Antibody Fv variants against an Enterobacterales antirepressor protein

Target sequence: MKKSEVLGYFGGVVKTAAALGTSKTTVSMWGEEVPWKWALLIQAVTAGALKYELHIPTVVIPGSDHNPPSNQGGDS

Starting Fv, numbered sequentially along each chain: VH: QVQLQESGPGLVKPSQTLSLTCSFSGFSLSSSRSGGGWIRQPSGKGLEWLAHIFWAGITFYNPSLKSRLTISKDTSKNQVSLKITSVTAADTAVYFCARESGAVGDTLDWGQGTLVTVSS VL: DIQMTQSTSSLSASVGDRVTITCRASQDIDRMVSWYQQKPGKAVKLLIYYSDKLESGVPSRFSGSGSGTDYTLTISSLQQEDFATYFCLQFKLLSQTFGQGTKLEIK

The site centres on a target helix carrying W36, K37, W38, L40 and L41, together with the stretch from M29 to P35 just before it. At the start, the heavy chain lies against the helix, while the light chain covers the preceding stretch and reaches target W36 and Y52. All structures and binding outcomes here are computed predictions, and none comes from an experiment.

The first variant is heavy-chain F60→R + light-chain Y50→L. In CDR-H2, F60 rests on target L40, and in CDR-L2, Y50 rests on target M29 and W30. The pair is predicted to be harmful, and the model cannot place the antibody reliably. Both mutations take an aromatic ring off a hydrophobic surface, so either could be responsible.

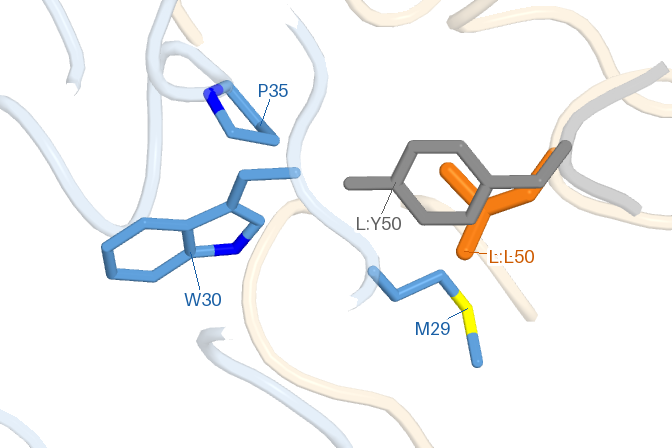
Light-chain Y50→L overlaid on the earlier pose near target M29, W30 and P35, with the old side chain gray, the new one orange and target residues blue. The close-ups each come from a single predicted structure, whose polar contacts are dashed; the discussion ignores those that don't recur across predictions.

Heavy-chain F60→Y + light-chain D30→F revisits the L40 contact and replaces a CDR-L1 aspartate that hydrogen-bonds to the backbone of target E32 and E33. The prediction is that this is harmful. No dependable pose emerges. Phenylalanine cannot make those bonds, although the added hydroxyl at heavy-chain 60 may also contribute.

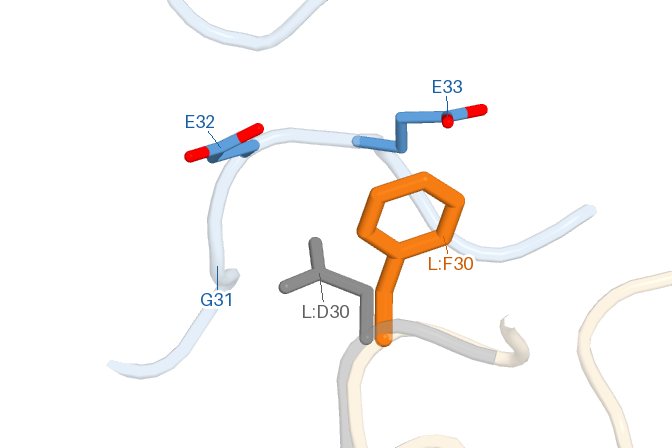
Light-chain D30→F beside target G31, E32 and E33.

In heavy-chain F54→K + light-chain L93→I, the CDR-H2 phenylalanine sits against target W36 and L40, while the CDR-L3 leucine only grazes target W36 and Y52. This variant is predicted to be harmful, with an uncertain binding mode. A charge in a hydrophobic contact is the likelier cause, but the mutations are not separated.

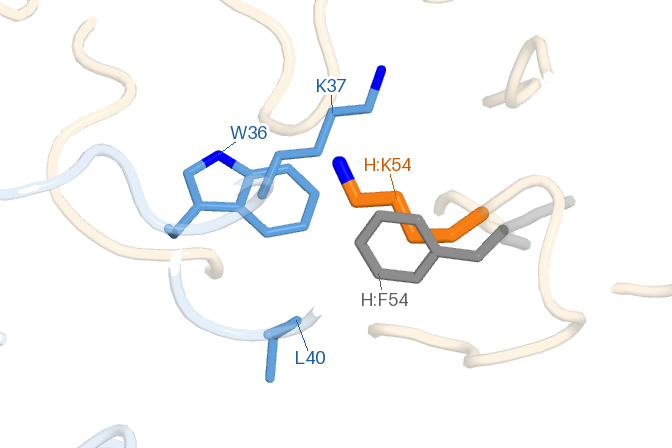
Heavy-chain F54→K beside target W36, K37 and L40.

Heavy-chain F54→N + heavy-chain Y61→I replaces the same ring and a CDR-H2 tyrosine with no lasting target contact. Modelling rates it harmful and settles on no clear complex. Small, polar asparagine probably covers target W36 and L40 poorly, though Y61 could matter indirectly.

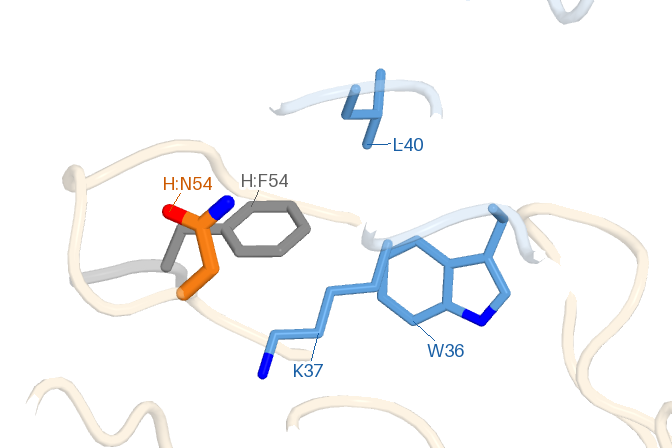
Heavy-chain F54→N beside target W36, K37 and L40.

Heavy-chain E100→W + heavy-chain V104→F alters CDR-H3, where E100 lies against target K37 and the V104 backbone hydrogen-bonds to target W38. The combination is predicted to be harmful. Its placement is unreliable, perhaps because two large rings together crowd the loop.

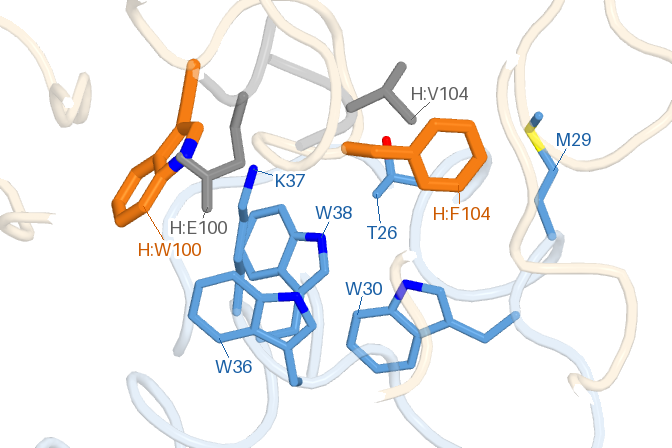
Heavy-chain E100→W and V104→F among target residues including W36, K37 and W38.

Heavy-chain R33→K + light-chain Y49→Q changes a CDR-H1 arginine that brushes target L20, K37 and L41, and a framework tyrosine lying on target M29. This is predicted to be harmless but no improvement, and it is not kept. In a shifted pose, K33 bonds to the target A18 backbone and touches G21, while Q49 leaves the target and light-chain D30 loses its backbone bonds. Gains and losses seem to cancel.

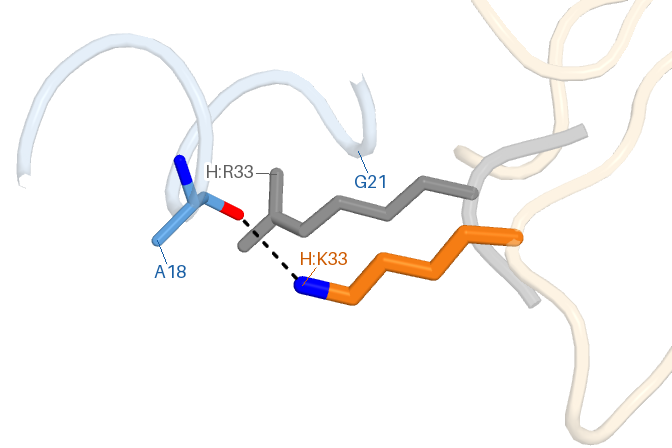
Heavy-chain R33→K with target A18 and G21.

Light-chain M32→Y + light-chain Y50→W involves the CDR-L1 methionine on target E33, V34 and P35 and the tyrosine on target M29 and W30. The predicted effect is neutral, so the starting design stays. Y32 bonds to the backbone of target G31 and E33 and still touches P35, and W50 keeps the tyrosine's partners. The pose shifts, trading other contacts, including light-chain D30's bond to target E32, which may offset the new bonds.

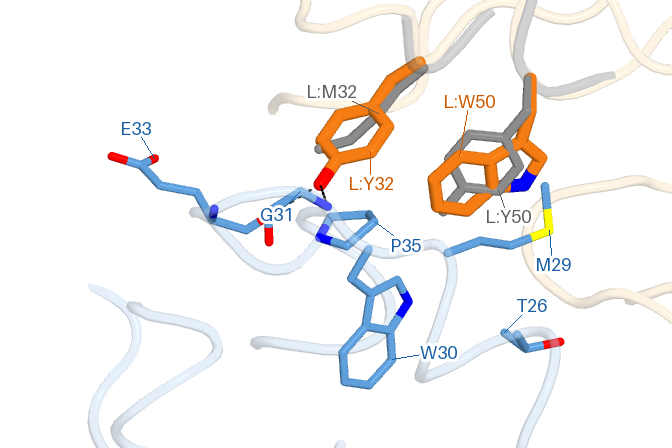
Light-chain M32→Y and Y50→W with target M29, W30, G31, E33 and P35.

Light-chain F91→L changes only the CDR-L3 ring that rests on target P35. It is predicted to be harmful, leaving the pose in doubt. Aromatic faces stack well on proline, and leucine may fail to reproduce that fit or to support the surrounding loops.

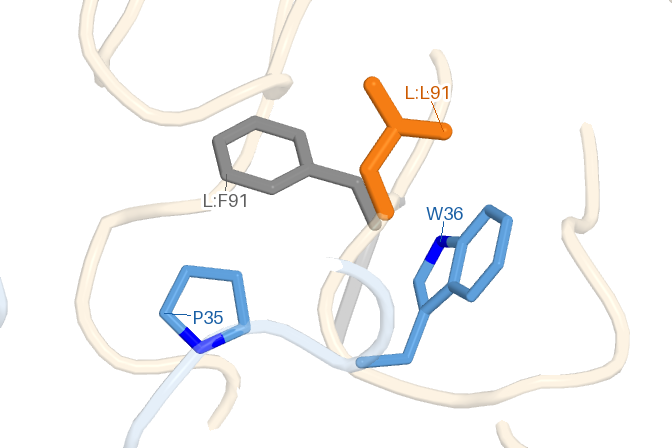
Light-chain F91→L beside target P35 and W36.

Light-chain D30→R + light-chain Q96→F replaces the aspartate bonded to the target E32 and E33 backbone and a CDR-L3 glutamine touching target W36. The computed effect is harmful, with no trustworthy pose. Arginine might seem suited to two glutamates, but it cannot accept backbone hydrogen bonds as aspartate can. The ring at light-chain 96 may share the blame.

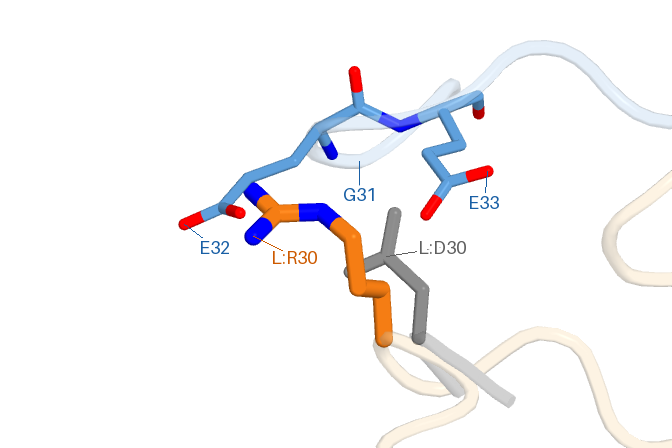
Light-chain D30→R beside target G31, E32 and E33.

Heavy-chain F54→R, on its own, swaps the ring on target W36 and L40 for a long cation. It is predicted to be harmful, and no convincing complex forms. Together with the lysine and asparagine variants, this suggests that the position needs a hydrophobic side chain.

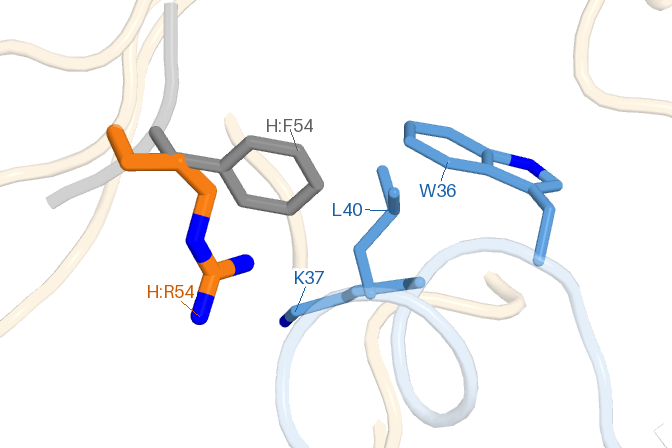
Heavy-chain F54→R beside target W36, K37 and L40.

Heavy-chain E100→D + heavy-chain G102→L shortens the acid lying against target K37 and adds a side chain to a CDR-H3 glycine with no steady contact. The pair is predicted to be helpful and becomes the best design so far. As the pose shifts, D100 forms a salt bridge with target K37 and touches W36, and L102 nestles against target K37, W38 and L41. Heavy-chain V104 loses its bond to W38. Charge pairing and added hydrophobic burial could each explain the gain.

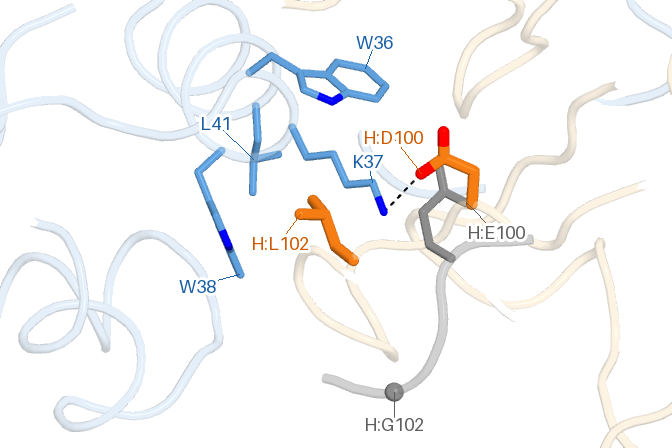
Heavy-chain E100→D and G102→L with target W36, K37, W38 and L41.

On that design, light-chain L94→E replaces a CDR-L3 leucine that touches target W36 and bonds through its backbone to target Y52. This is predicted to be very helpful and is carried forward. E94 keeps the W36 contact, reaches target I56, and hydrogen-bonds to target Y52 and to both the side chain and backbone of H55. The carboxylate probably satisfies donors that leucine's side chain cannot. The pose also shifts, and the heavy chain gains contacts with target S64 and P69.

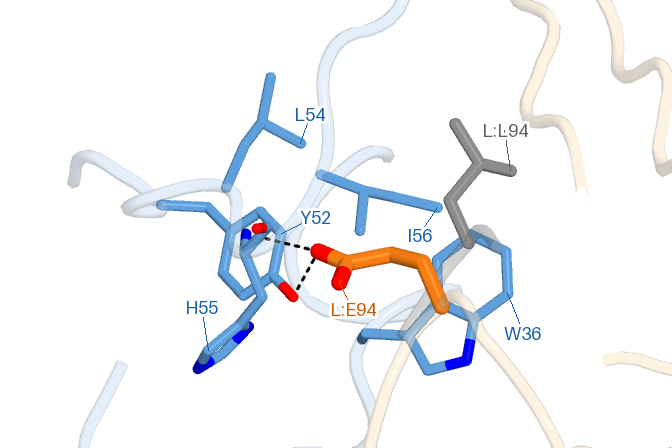
Light-chain L94→E with target W36, Y52, L54, H55 and I56.

Heavy-chain D100→Y + light-chain L93→D changes the aspartate paired with target K37 and a leucine that now touches target H55 and bonds through its backbone to W36. Predicted to be helpful, this becomes the best design so far. Y100 lies against target K37, heavy-chain D106 takes over the salt bridge, and D93 keeps the leucine's contacts. Light-chain E94 gains a bond to the target I56 backbone, and light-chain F91 regains target P35. The benefit may come from this rearrangement and cannot be assigned to either mutation.

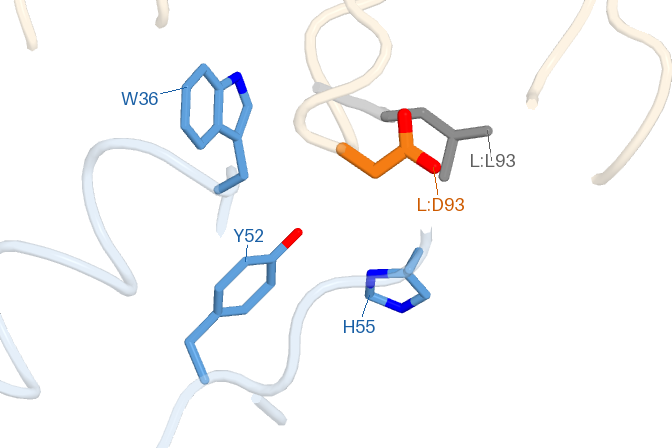
Light-chain L93→D with target W36, Y52 and H55.

Heavy-chain R99→Q + light-chain Y50→F alters a CDR-H3 arginine with no steady target contact and removes the hydroxyl from the ring on target M29, W30 and P35. The outcome is predicted to be harmful. F50 keeps all those partners and Q99 stays clear of the target, while heavy-chain R33 loses a bond to target G21. The contacts offer little explanation.

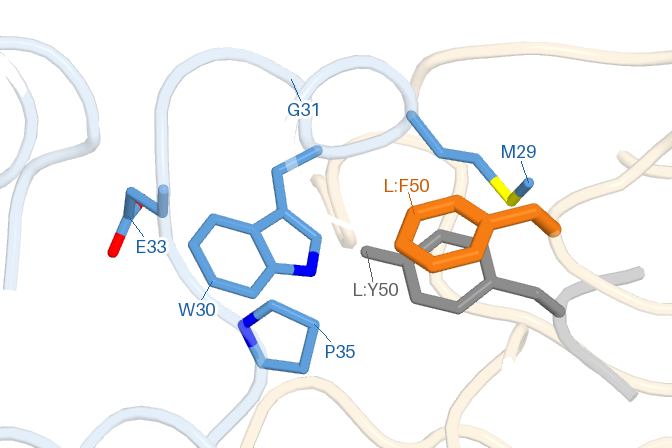
Light-chain Y50→F with target M29, W30 and P35.

Heavy-chain R33→G removes a side chain that by now bonds to the backbone of target L20 and G21 and rests on L41 and P69. The model predicts this to be harmful. Glycine holds none of these contacts, the pose shifts, and heavy-chain W55 leaves target L40. Since lysine was tolerated in an earlier pair, a long hydrogen-bond donor may be what counts.

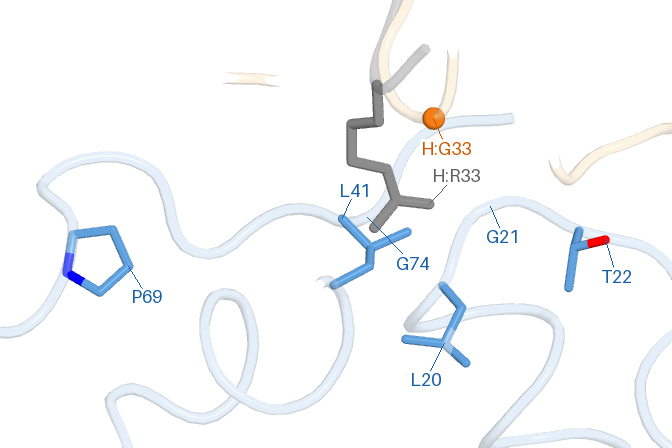
Heavy-chain R33→G with target L20, G21, L41 and P69.

Heavy-chain S34→V + light-chain K53→L changes a CDR-H1 serine with no lasting contact and a CDR-L2 lysine on target M29. Together they are predicted to be harmful. L53 still touches M29 and V34 stays off the target, but heavy-chain F54 loses target L40 and heavy-chain L102 loses its backbone bond to target W38. The effect may be indirect.

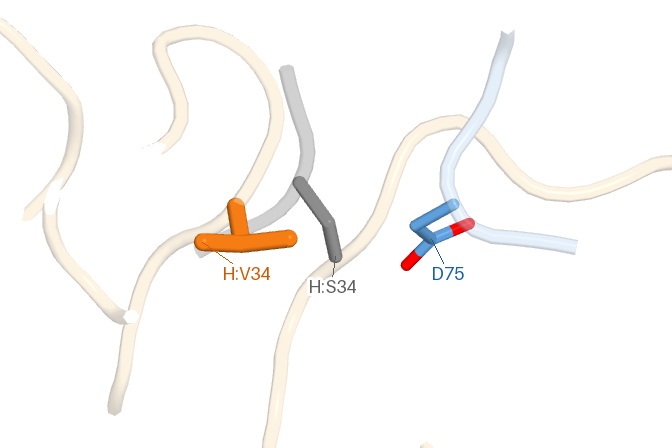
Heavy-chain S34→V near target D75.

Heavy-chain A103→K + heavy-chain D106→W replaces a CDR-H3 alanine touching target D75 and the aspartate paired with target K37. This is predicted to be very harmful, and the antibody can no longer be placed with confidence. Tryptophan cannot make the salt bridge, and both larger side chains may crowd the loop.

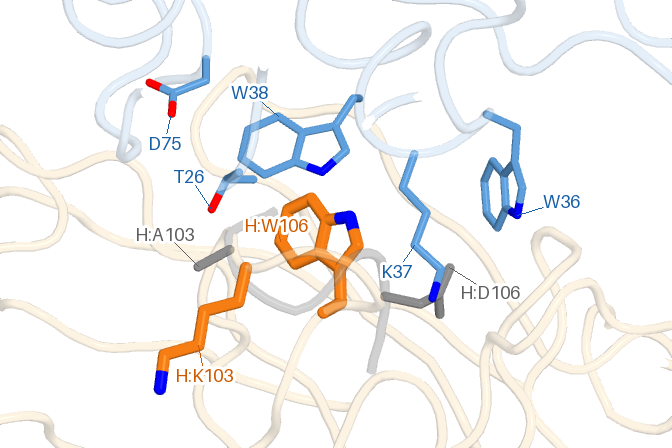
Heavy-chain A103→K and D106→W with target K37, W38 and D75.

The best design overall carries heavy-chain E100→Y and G102→L with light-chain L93→D and L94→E. It has a confidently modelled interface and is predicted to bind far better than the starting design.

Final Fv: VH: QVQLQESGPGLVKPSQTLSLTCSFSGFSLSSSRSGGGWIRQPSGKGLEWLAHIFWAGITFYNPSLKSRLTISKDTSKNQVSLKITSVTAADTAVYFCARYSLAVGDTLDWGQGTLVTVSS VL: DIQMTQSTSSLSASVGDRVTITCRASQDIDRMVSWYQQKPGKAVKLLIYYSDKLESGVPSRFSGSGSGTDYTLTISSLQQEDFATYFCLQFKDESQTFGQGTKLEIK

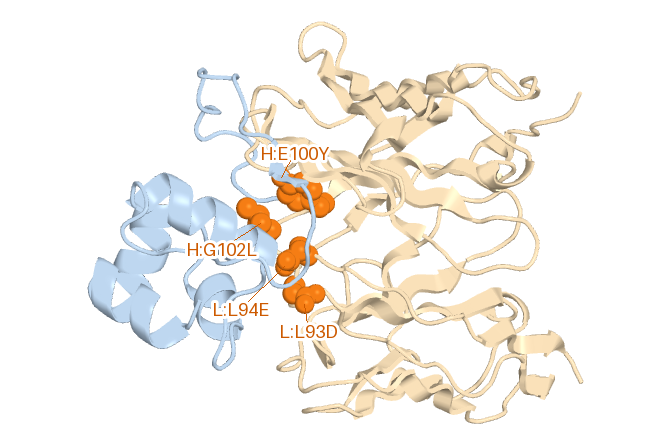
The final complex, with the target pale blue, the antibody pale orange and the side chains that differ from the start as orange spheres.

The predictions favor hydrophobic cover for target W36 to L41, supplied by heavy-chain F54, W55, F60 and L102, and aromatic rings at light-chain 50 and 91 for target M29, W30 and P35. Target K37 appears to want an acidic partner, here heavy-chain D106, with Y100 alongside. The clearest single gain comes from glutamate at light-chain 94, facing target Y52, H55 and I56. Exposed target backbone seems to suit an acceptor at light-chain 30 and a long donor at heavy-chain 33.

The predictions argue against polar or charged residues at heavy-chain 54, leucine at light-chain 91 and glycine at heavy-chain 33. With less certainty, because the mutations came in pairs, they also disfavor bulky replacements for light-chain D30 or heavy-chain D106, and exchanging heavy-chain F60 for arginine or tyrosine.